The target is a DNA-binding transcriptional regulator of the MarR family, from Actinomycetes. Its site is mostly helical, mixing exposed hydrophobic side chains with charged and polar ones, and extends into a loop near the C-terminus.

Target sequence: MDETPGAGAGHALEKLFALAVVTHQFMEAGLADRGLSRARATVLWNLRHGGPMTQRALAEAISVSPRNVTGLVDALEADGFVARGPHPSDRRATLVALTGKGEATMDGLRGEYDVGAVRLFDGVAAADLEGFVATVDHLLERIAQETC

Starting binder, 66 residues: MRKLTPEEIAFYKQLLEVLKILRDDAEFLIQMLMGENPEARERLKLYKAKAEAGIRLIERILKEQQ

A model of the two together, with the target as the first chain:
Amino acid sequence: MDETPGAGAGHALEKLFALAVVTHQFMEAGLADRGLSRARATVLWNLRHGGPMTQRALAEAISVSPRNVTGLVDALEADGFVARGPHPSDRRATLVALTGKGEATMDGLRGEYDVGAVRLFDGVAAADLEGFVATVDHLLERIAQETC
Amino acid sequence: MRKLTPEEIAFYKQLLEVLKILRDDAEFLIQMLMGENPEARERLKLYKAKAEAGIRLIERILKEQQ
């Protein structure tokens, strides 16, 4: 007896849409709990991984205007996440660096991501996880197909 | 492009919204993993690029139905 492919696929798609929205909202809430937006977090991640850098280098790294990055750094400094300090070899340049609070905040966010990923899939059978990954890969290939 | 049913148009609009979320979340994860786990970062860049291609295709399809 044949299944009704459209009904099952439609239900699966509703689950995909719900999952995408819920996970996005969860990520946004985690940032908001720490007084961060995506834009502010992006600055902090660049500083955590690249070390102290000028505002010009930050603007280039995250592809935003110098005015936009100045506003982000001002807000982050006011909230204690970063500090401006002297450049070791160029007295005209100012380096932006994470504070201890900034470091701890980014460590916390990364830790929540690492733990959350493990917990989210806890109890899922290995075959189901493999099937999930294969299905997502298939969907991504189908969606990306174009004639251009 | 053949004319789509209202149901097909609604489907593409929903898929477009989801792809934009996935693109933005992939970018966030790429930034989080900067300097770490280079294989995962490269996979995420590929996934982001696929989402972007899907977005462009769907936007073209929907525009042609207007």
């Amino acid at each position: 007896m044949d299944e009704t492919p459209g009904a099952g696929a439609g239900h699966a798609l509703e689950k995909l849409f719900a999952l995408a929205v819920v996970t996005h909202q969860f990520m946004e809430a985690g940032l908001a709990d720490r007084g961060l937006s995506r834009a502010r977090a992006t600055v902090l991640w660049n500083l955590r991984h690249g070390g102290p850098m000028t505002q010009r280098a930050l603007a280039e790294a995250i592809s935003v205007s110098p005015r936009n990055v100045t506003g982000l750094v001002d807000a982050l400094e006011a909230d204690g996440f970063v500090a401006r300090g002297p450049h070791p070899s160029d007295r005209r340049a100012t380096l932006v660096a994470l504070t201890g609070k900034g470091e701890a905040t980014m460590d916390g966010l990364r830790g929540e991501y690492d733990v959350g990923a493990v917990r989210l899939f806890d109890g899922v059978a290995a075959a189901d996880l493999e099937g999930f990954v294969a299905t997502v890969d298939h969907l991504l290939e189908r969606i990306a197909q174009e004639t251009c | 492009m053949r004319k789509l049913t209202p149901e097909e148009i609604a489907f593409y609009k929903q898929l477009l919204e989801v792809l934009k979320i996935l693109r933005d979340d992939a970018e966030f994860l790429i930034q989080m993993l900067m300097g770490e786990n280079p294989e995962a970062r490269e996979r995420l860049k590929l996934y982001k690029a696929k989402a972007e291609a899907g977005i462009r295709l769907i936007e073209r399809i929907l525009k042609e139905q207007q």

The binder's first helix lay across target F17, H24, R38 and W45, and its second met target L140 and A144. All structures and effects on binding described here were computed, not measured.

The first trial, E36N, replaced a binder loop glutamate that formed a salt bridge with target R110. Predicted binding was essentially unchanged, and the mutation was set aside. Asparagine still rested against R110, suggesting that the charge pair contributed little.

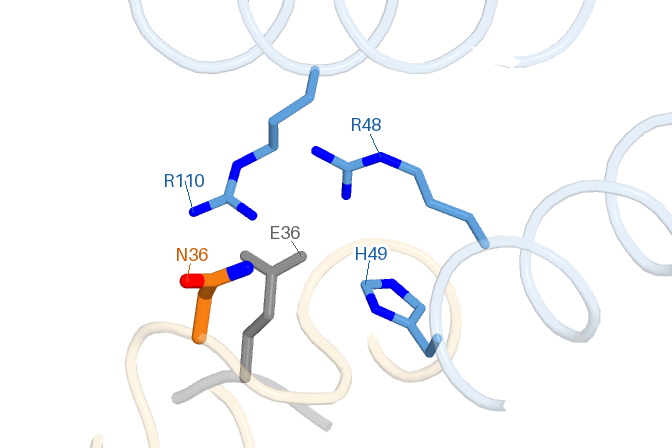
E36N near target R48, H49 and R110, with the old side chain gray, the new one orange and target residues blue. Dashes in these pictures mark polar contacts in a single prediction; the text goes by what most predictions agree on, which may be fewer bonds.

L57N changed a second-helix leucine that only grazed target I143 and E146. The design was predicted to bind more tightly and became the running best. Asparagine hydrogen-bonded to the backbone of target A144. Backbone groups at a helix end often lack partners, so an amide probably suited this spot better than a loosely packed hydrocarbon.

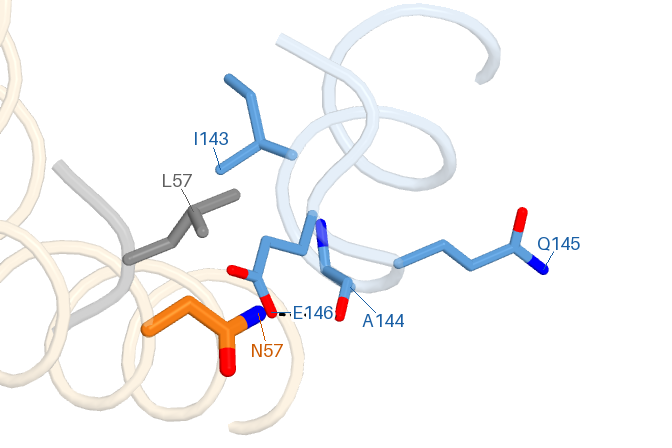
L57N beside target I143, A144, Q145 and E146.

L15V, D25N, L29Q and M32Q came together. L15 had touched target F17, D25 had bonded to H24 and R38, L29 lay on Y113, and M32 lay among W45, R110 and Y113. This poorer predicted binder was dropped. Binder N25 hydrogen-bonded to R38 but lost H24, and Q32 no longer reached Y113. The glutamines made hydrogen bonds, but these may have been a poor exchange for hydrophobic cover.

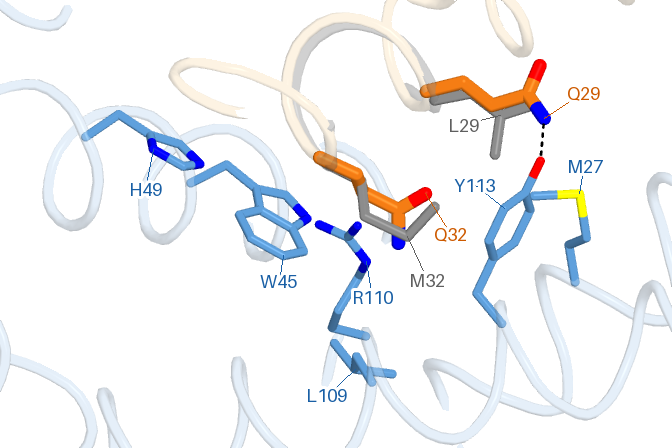
M32Q and L29Q with target W45, R110 and Y113.

The next trial combined D25A, E36D, Y47F and K50Y. D25 and E36 paired with the target's arginines, Y47 and K50 touched target L140, and K50 also reached A144 and E141. The variant was predicted to bind more weakly and was discarded. Binder D36 and F47 preserved their contacts, but alanine made no lasting ones and Y50 lacked the E141 salt bridge. Either loss could have mattered.

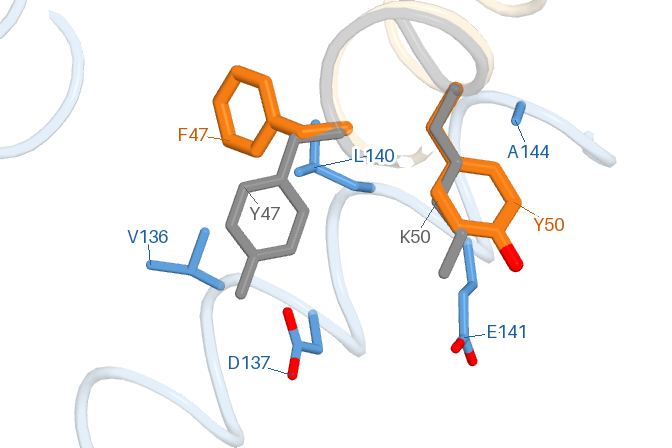
K50Y and Y47F with target L140, E141 and A144.

K50R altered that same lysine, the partner of target E141, on its own. It left predicted binding about level and was not adopted. Arginine retained the salt bridge and the packing on L140 and A144, so either long cationic side chain seemed adequate.

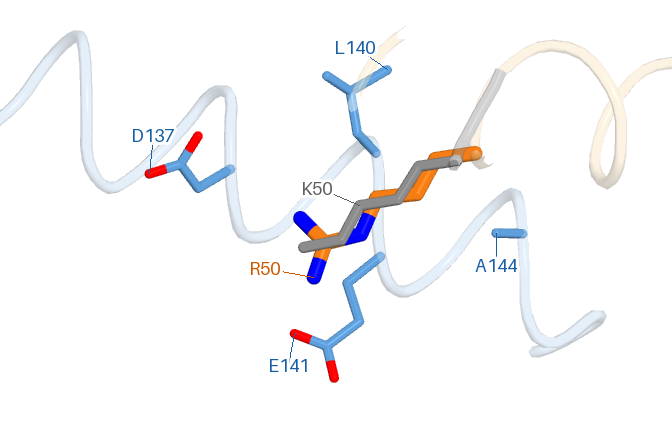
K50R with target L140, E141 and A144.

Q31L, M34N, G54V and N57M changed residues that respectively touched target W45, held H49, skimmed I143 and A144, and bonded to the A144 backbone. The result was a poorer predicted binder, and the running best stood. Binder L31 and V54 found new contacts and N34 kept H49, but M57 had no stable partner and K50 lost L140 and E141. Disruption along the second helix was a plausible cause.

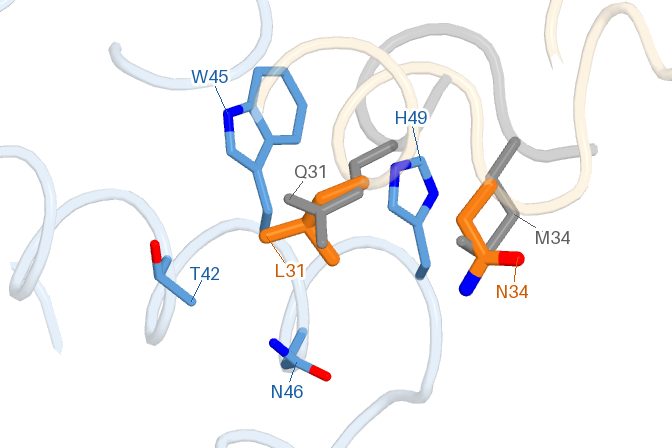
Q31L and M34N with target T42, W45 and H49.

In L19Y, D24S, M32R and K50F, L19 had rested on target I143 and D24 had brushed R38, while M32 occupied the W45 patch and K50 paired with E141. The design was predicted to bind far more weakly and was abandoned. It could not be placed reliably on the target, so no contacts explained the result, although an arginine next to target R110 could be repulsive.

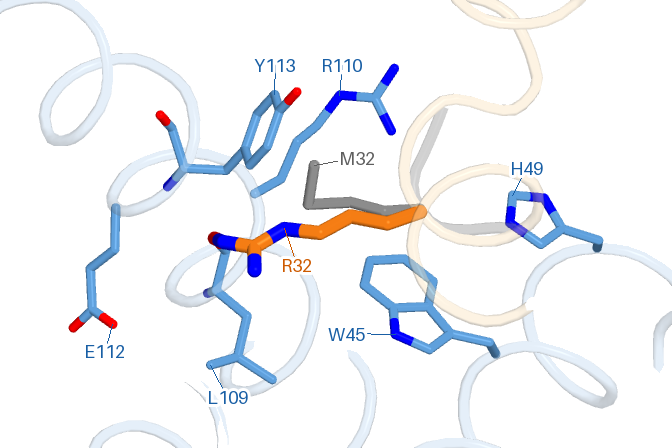
M32R near target W45, R110 and Y113.

I21L and Y47V changed residues lying against target H24 and L140, respectively. A better predicted binder emerged, and both mutations were carried forward. The leucine reached target V21 as well as H24, while the valine kept L140. Binder V18 also gained target A20, and N57 bonded to the Q145 backbone. The pair may have let both helices settle more snugly.

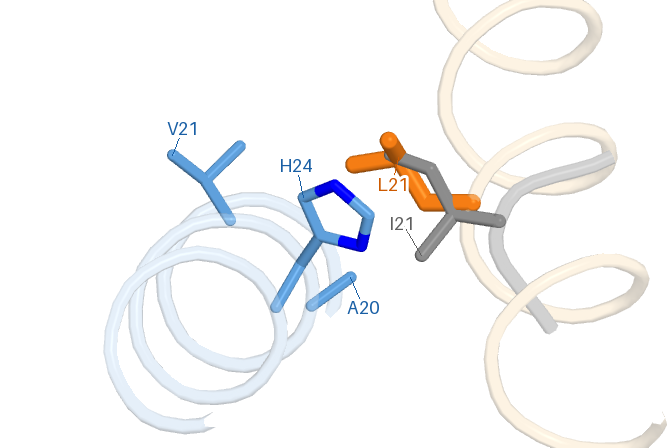
I21L with target A20, V21 and H24.

L15A, V18I, L21E and M32F all fell on the first helix's hydrophobic face, which covered target F17, I143, A20, V21 and H24 and extended to W45. Predicted binding was much weaker, and the set was rejected. No dependable bound structure was obtained. Resizing closely packed side chains while introducing a charge may have spoiled the fit.

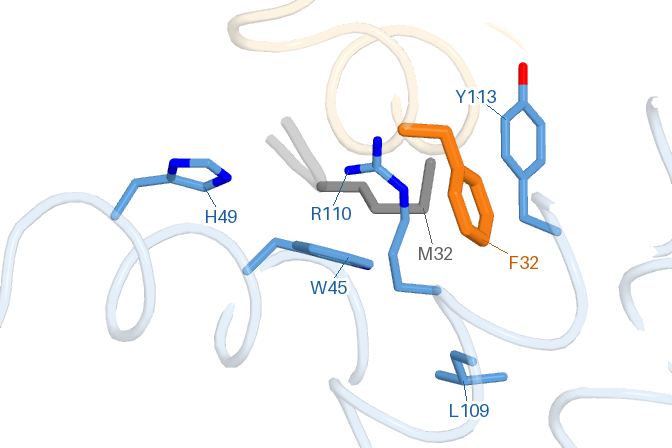
M32F near target W45, R110 and Y113.

Next came F11L, Q31V, R60H and I61F. F11 had covered target L13 and F17, Q31 touched W45, R60 grazed E146, and I61 had no regular partner. The design was predicted to bind more weakly and went no further. Binder L11 and V31 kept those contacts, F61 reached target C148, and N57 traded the Q145 backbone for that of E146. None of this clearly explained the decline.

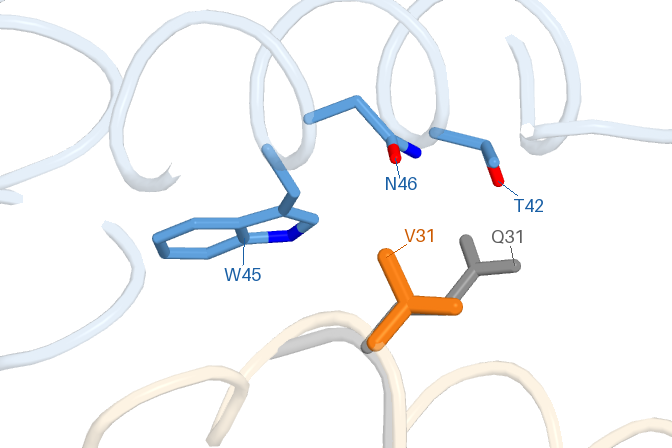
Q31V with target T42, W45 and N46.

F11Y and N57E replaced the phenylalanine on target L13 and F17 and the asparagine bonded to the A144 and Q145 backbone. This was a poorer predicted binder, and neither was kept. Tyrosine lost F17, and glutamate lay against target T147 without the backbone bonds, so both ends of the binder's contact face may have suffered.

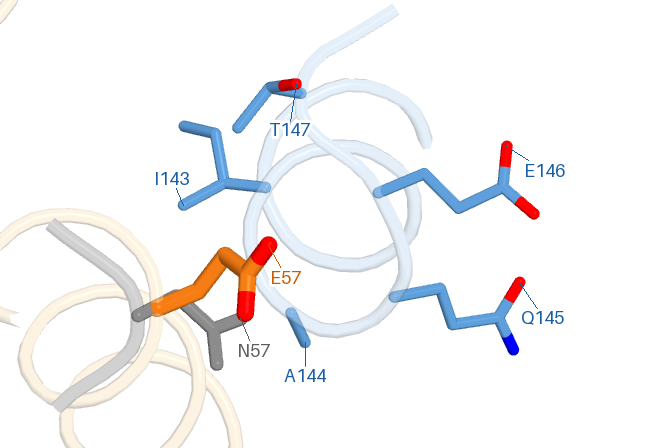
N57E near target A144, Q145 and T147.

N57D changed only the asparagine that held the target's A144 and Q145 backbone. Binding was predicted to weaken, so asparagine stayed. Aspartate merely brushed target T147, and binder L15 lost target I143. Though similar in shape, a carboxylate cannot donate hydrogen bonds to backbone carbonyls, which probably explains the difference.

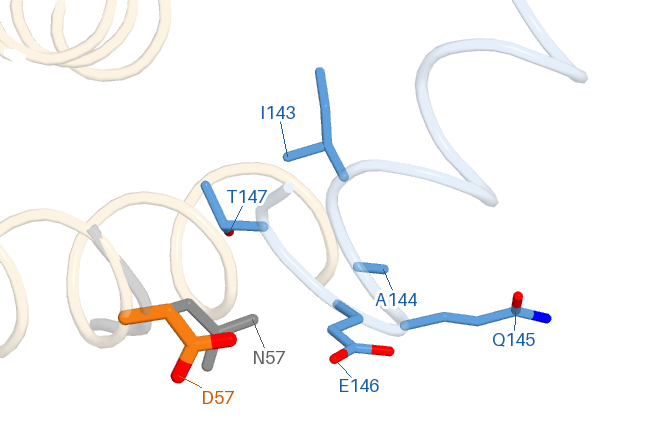
N57D near target A144, Q145 and T147.

E17Y, D24Y, F28T and N37D were made together. E17 and N37 had no steady partners, D24 made a backbone hydrogen bond with target R38, and F28 touched M27, L31, R38 and W45. The design was predicted to bind more tightly and became the running best. Binder Y24 kept the bond and spread over target H24, E28 and R38, while T28 retained M27 and W45. Y17 only grazed the target, and D37 stayed clear. Binder E27 now leaned on R38, whereas D25 lost that salt bridge and sat near the like-charged target E28. The broad ring of Y24 may have outweighed the losses, but it was not tested alone.

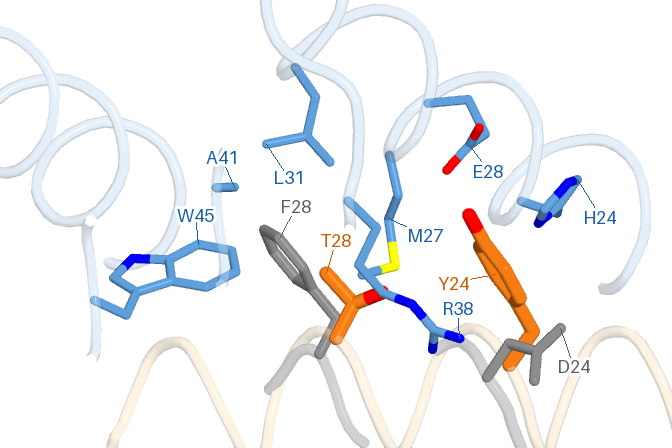
F28T and D24Y with target H24, M27, E28, R38 and W45.

Y24D, D25S, L29R and E36N removed that tyrosine, the aspartate bonded to target H24, the leucine on M27 and Y113, and the glutamate paired with R110. A far poorer predicted binder resulted and was discarded. Binder D24 and R29 formed salt bridges with target R38 and D114, but positions 24 and 25 both lost H24, and T28 lost W45. The new charge pairs apparently could not replace the lost contacts.

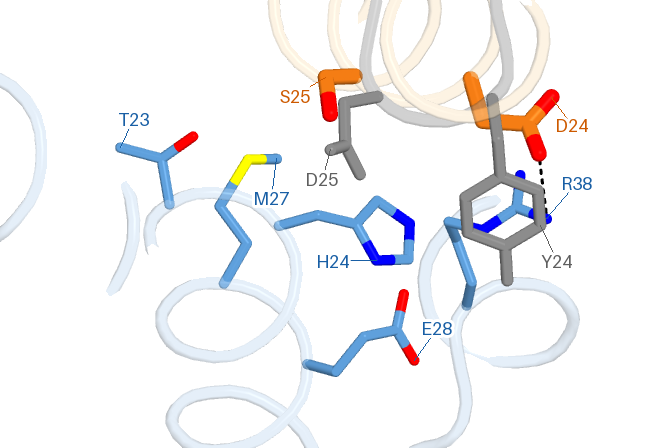
Y24D and D25S with target H24, M27, E28 and R38.

L33M changed a first-helix leucine resting on target R110. Predicted binding hardly moved, and leucine was retained. Methionine lay on target Y113 instead, seemingly an even exchange.

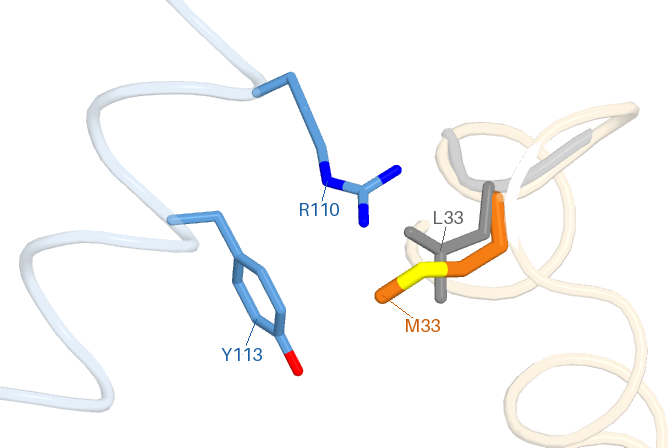
L33M with target R110 and Y113.

L15G, L21V, E27Q and L29I altered residues touching, in turn, target F17 and I143, V21 and H24, R38, and M27 and Y113. The variant was predicted to bind more weakly and was not pursued. Binder Q27 and I29 held their contacts, but glycine scarcely reached F17 and valine lost target V21. The shorter residues probably left gaps, and glycine can also destabilize a helix.

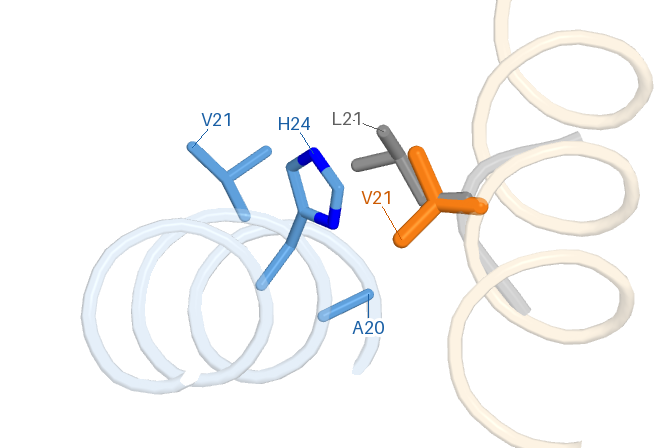
L21V with target A20, V21 and H24.

L22K and Q31M replaced a leucine glancing off target L140 and a glutamine on T42 and W45. The design was a comparable predicted binder and was not taken up. Lysine touched target A20 and hydrogen-bonded to T23, methionine matched glutamine's contacts, and binder E27 gained a salt bridge with R38. Why these additions brought no benefit was unclear.

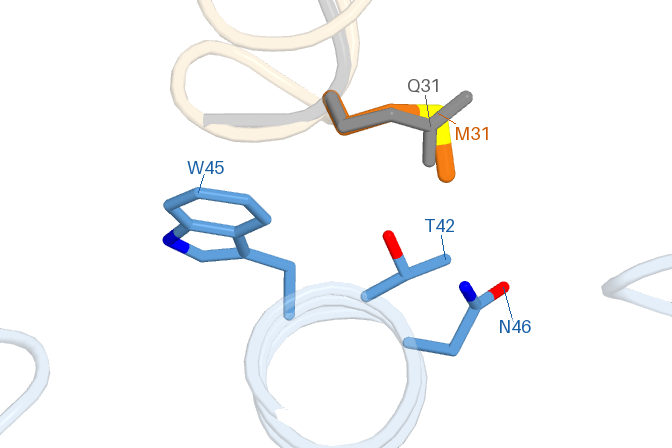
Q31M with target T42, W45 and N46.

Y24D and K50Y exchanged the tyrosine over target H24, E28 and R38 and the lysine paired with E141. Weaker binding was predicted, leaving the running best in place. Aspartate formed a salt bridge with R38 but gave up H24 and E28, while the new tyrosine touched E141 without pairing with its charge. Either change could have been responsible.

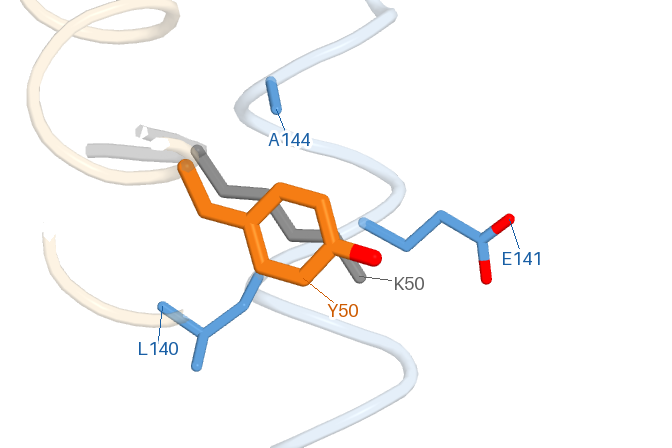
K50Y with target L140, E141 and A144.

Q14S shortened a first-helix glutamine lying against target F17. Predicted binding was about the same, and glutamine remained. Serine still touched the ring, suggesting that length mattered little here.

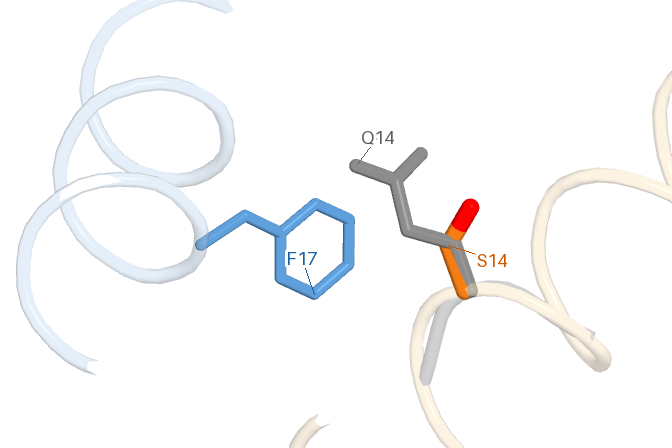
Q14S beside target F17.

The best design overall carried E17Y, I21L, D24Y, F28T, N37D, Y47V and L57N. It was predicted to bind far more tightly than the start, with a confidently modelled interface.

Final binder: MRKLTPEEIAFYKQLLYVLKLLRYDAETLIQMLMGEDPEARERLKLVKAKAEAGIRNIERILKEQQ

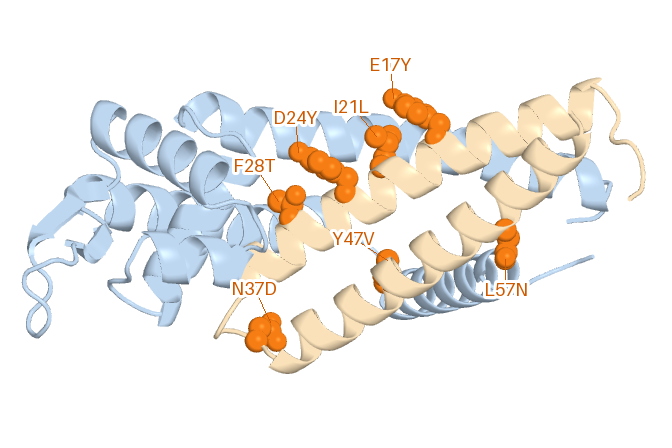
The final complex, with the target pale blue, the binder pale orange and side chains that differ from the start as orange spheres.

For this target, the predictions favor a continuous hydrophobic face on the first helix: binder F11, L15, V18, L19 and L21 over the target's F17, I143 and V21 region, and L29 and M32 over Y113 and W45. Between these, they favor an aromatic residue at 24 across target H24 and R38, with D25 bonded to H24 and a small T28 alongside. On the second helix, they favor a compact hydrophobe at 47 on target L140, lysine or arginine at 50 facing E141, and asparagine at 57 for the backbone around A144.

The preference at 57 was shown by single mutations, while most others were inferred from groups, and positions 14, 33 and 36 each tolerated a substitution. The predictions argue against an acid at 57, against shrinking positions 15 and 21 or making 29 and 32 polar, and against giving up broad packing for an extra salt bridge.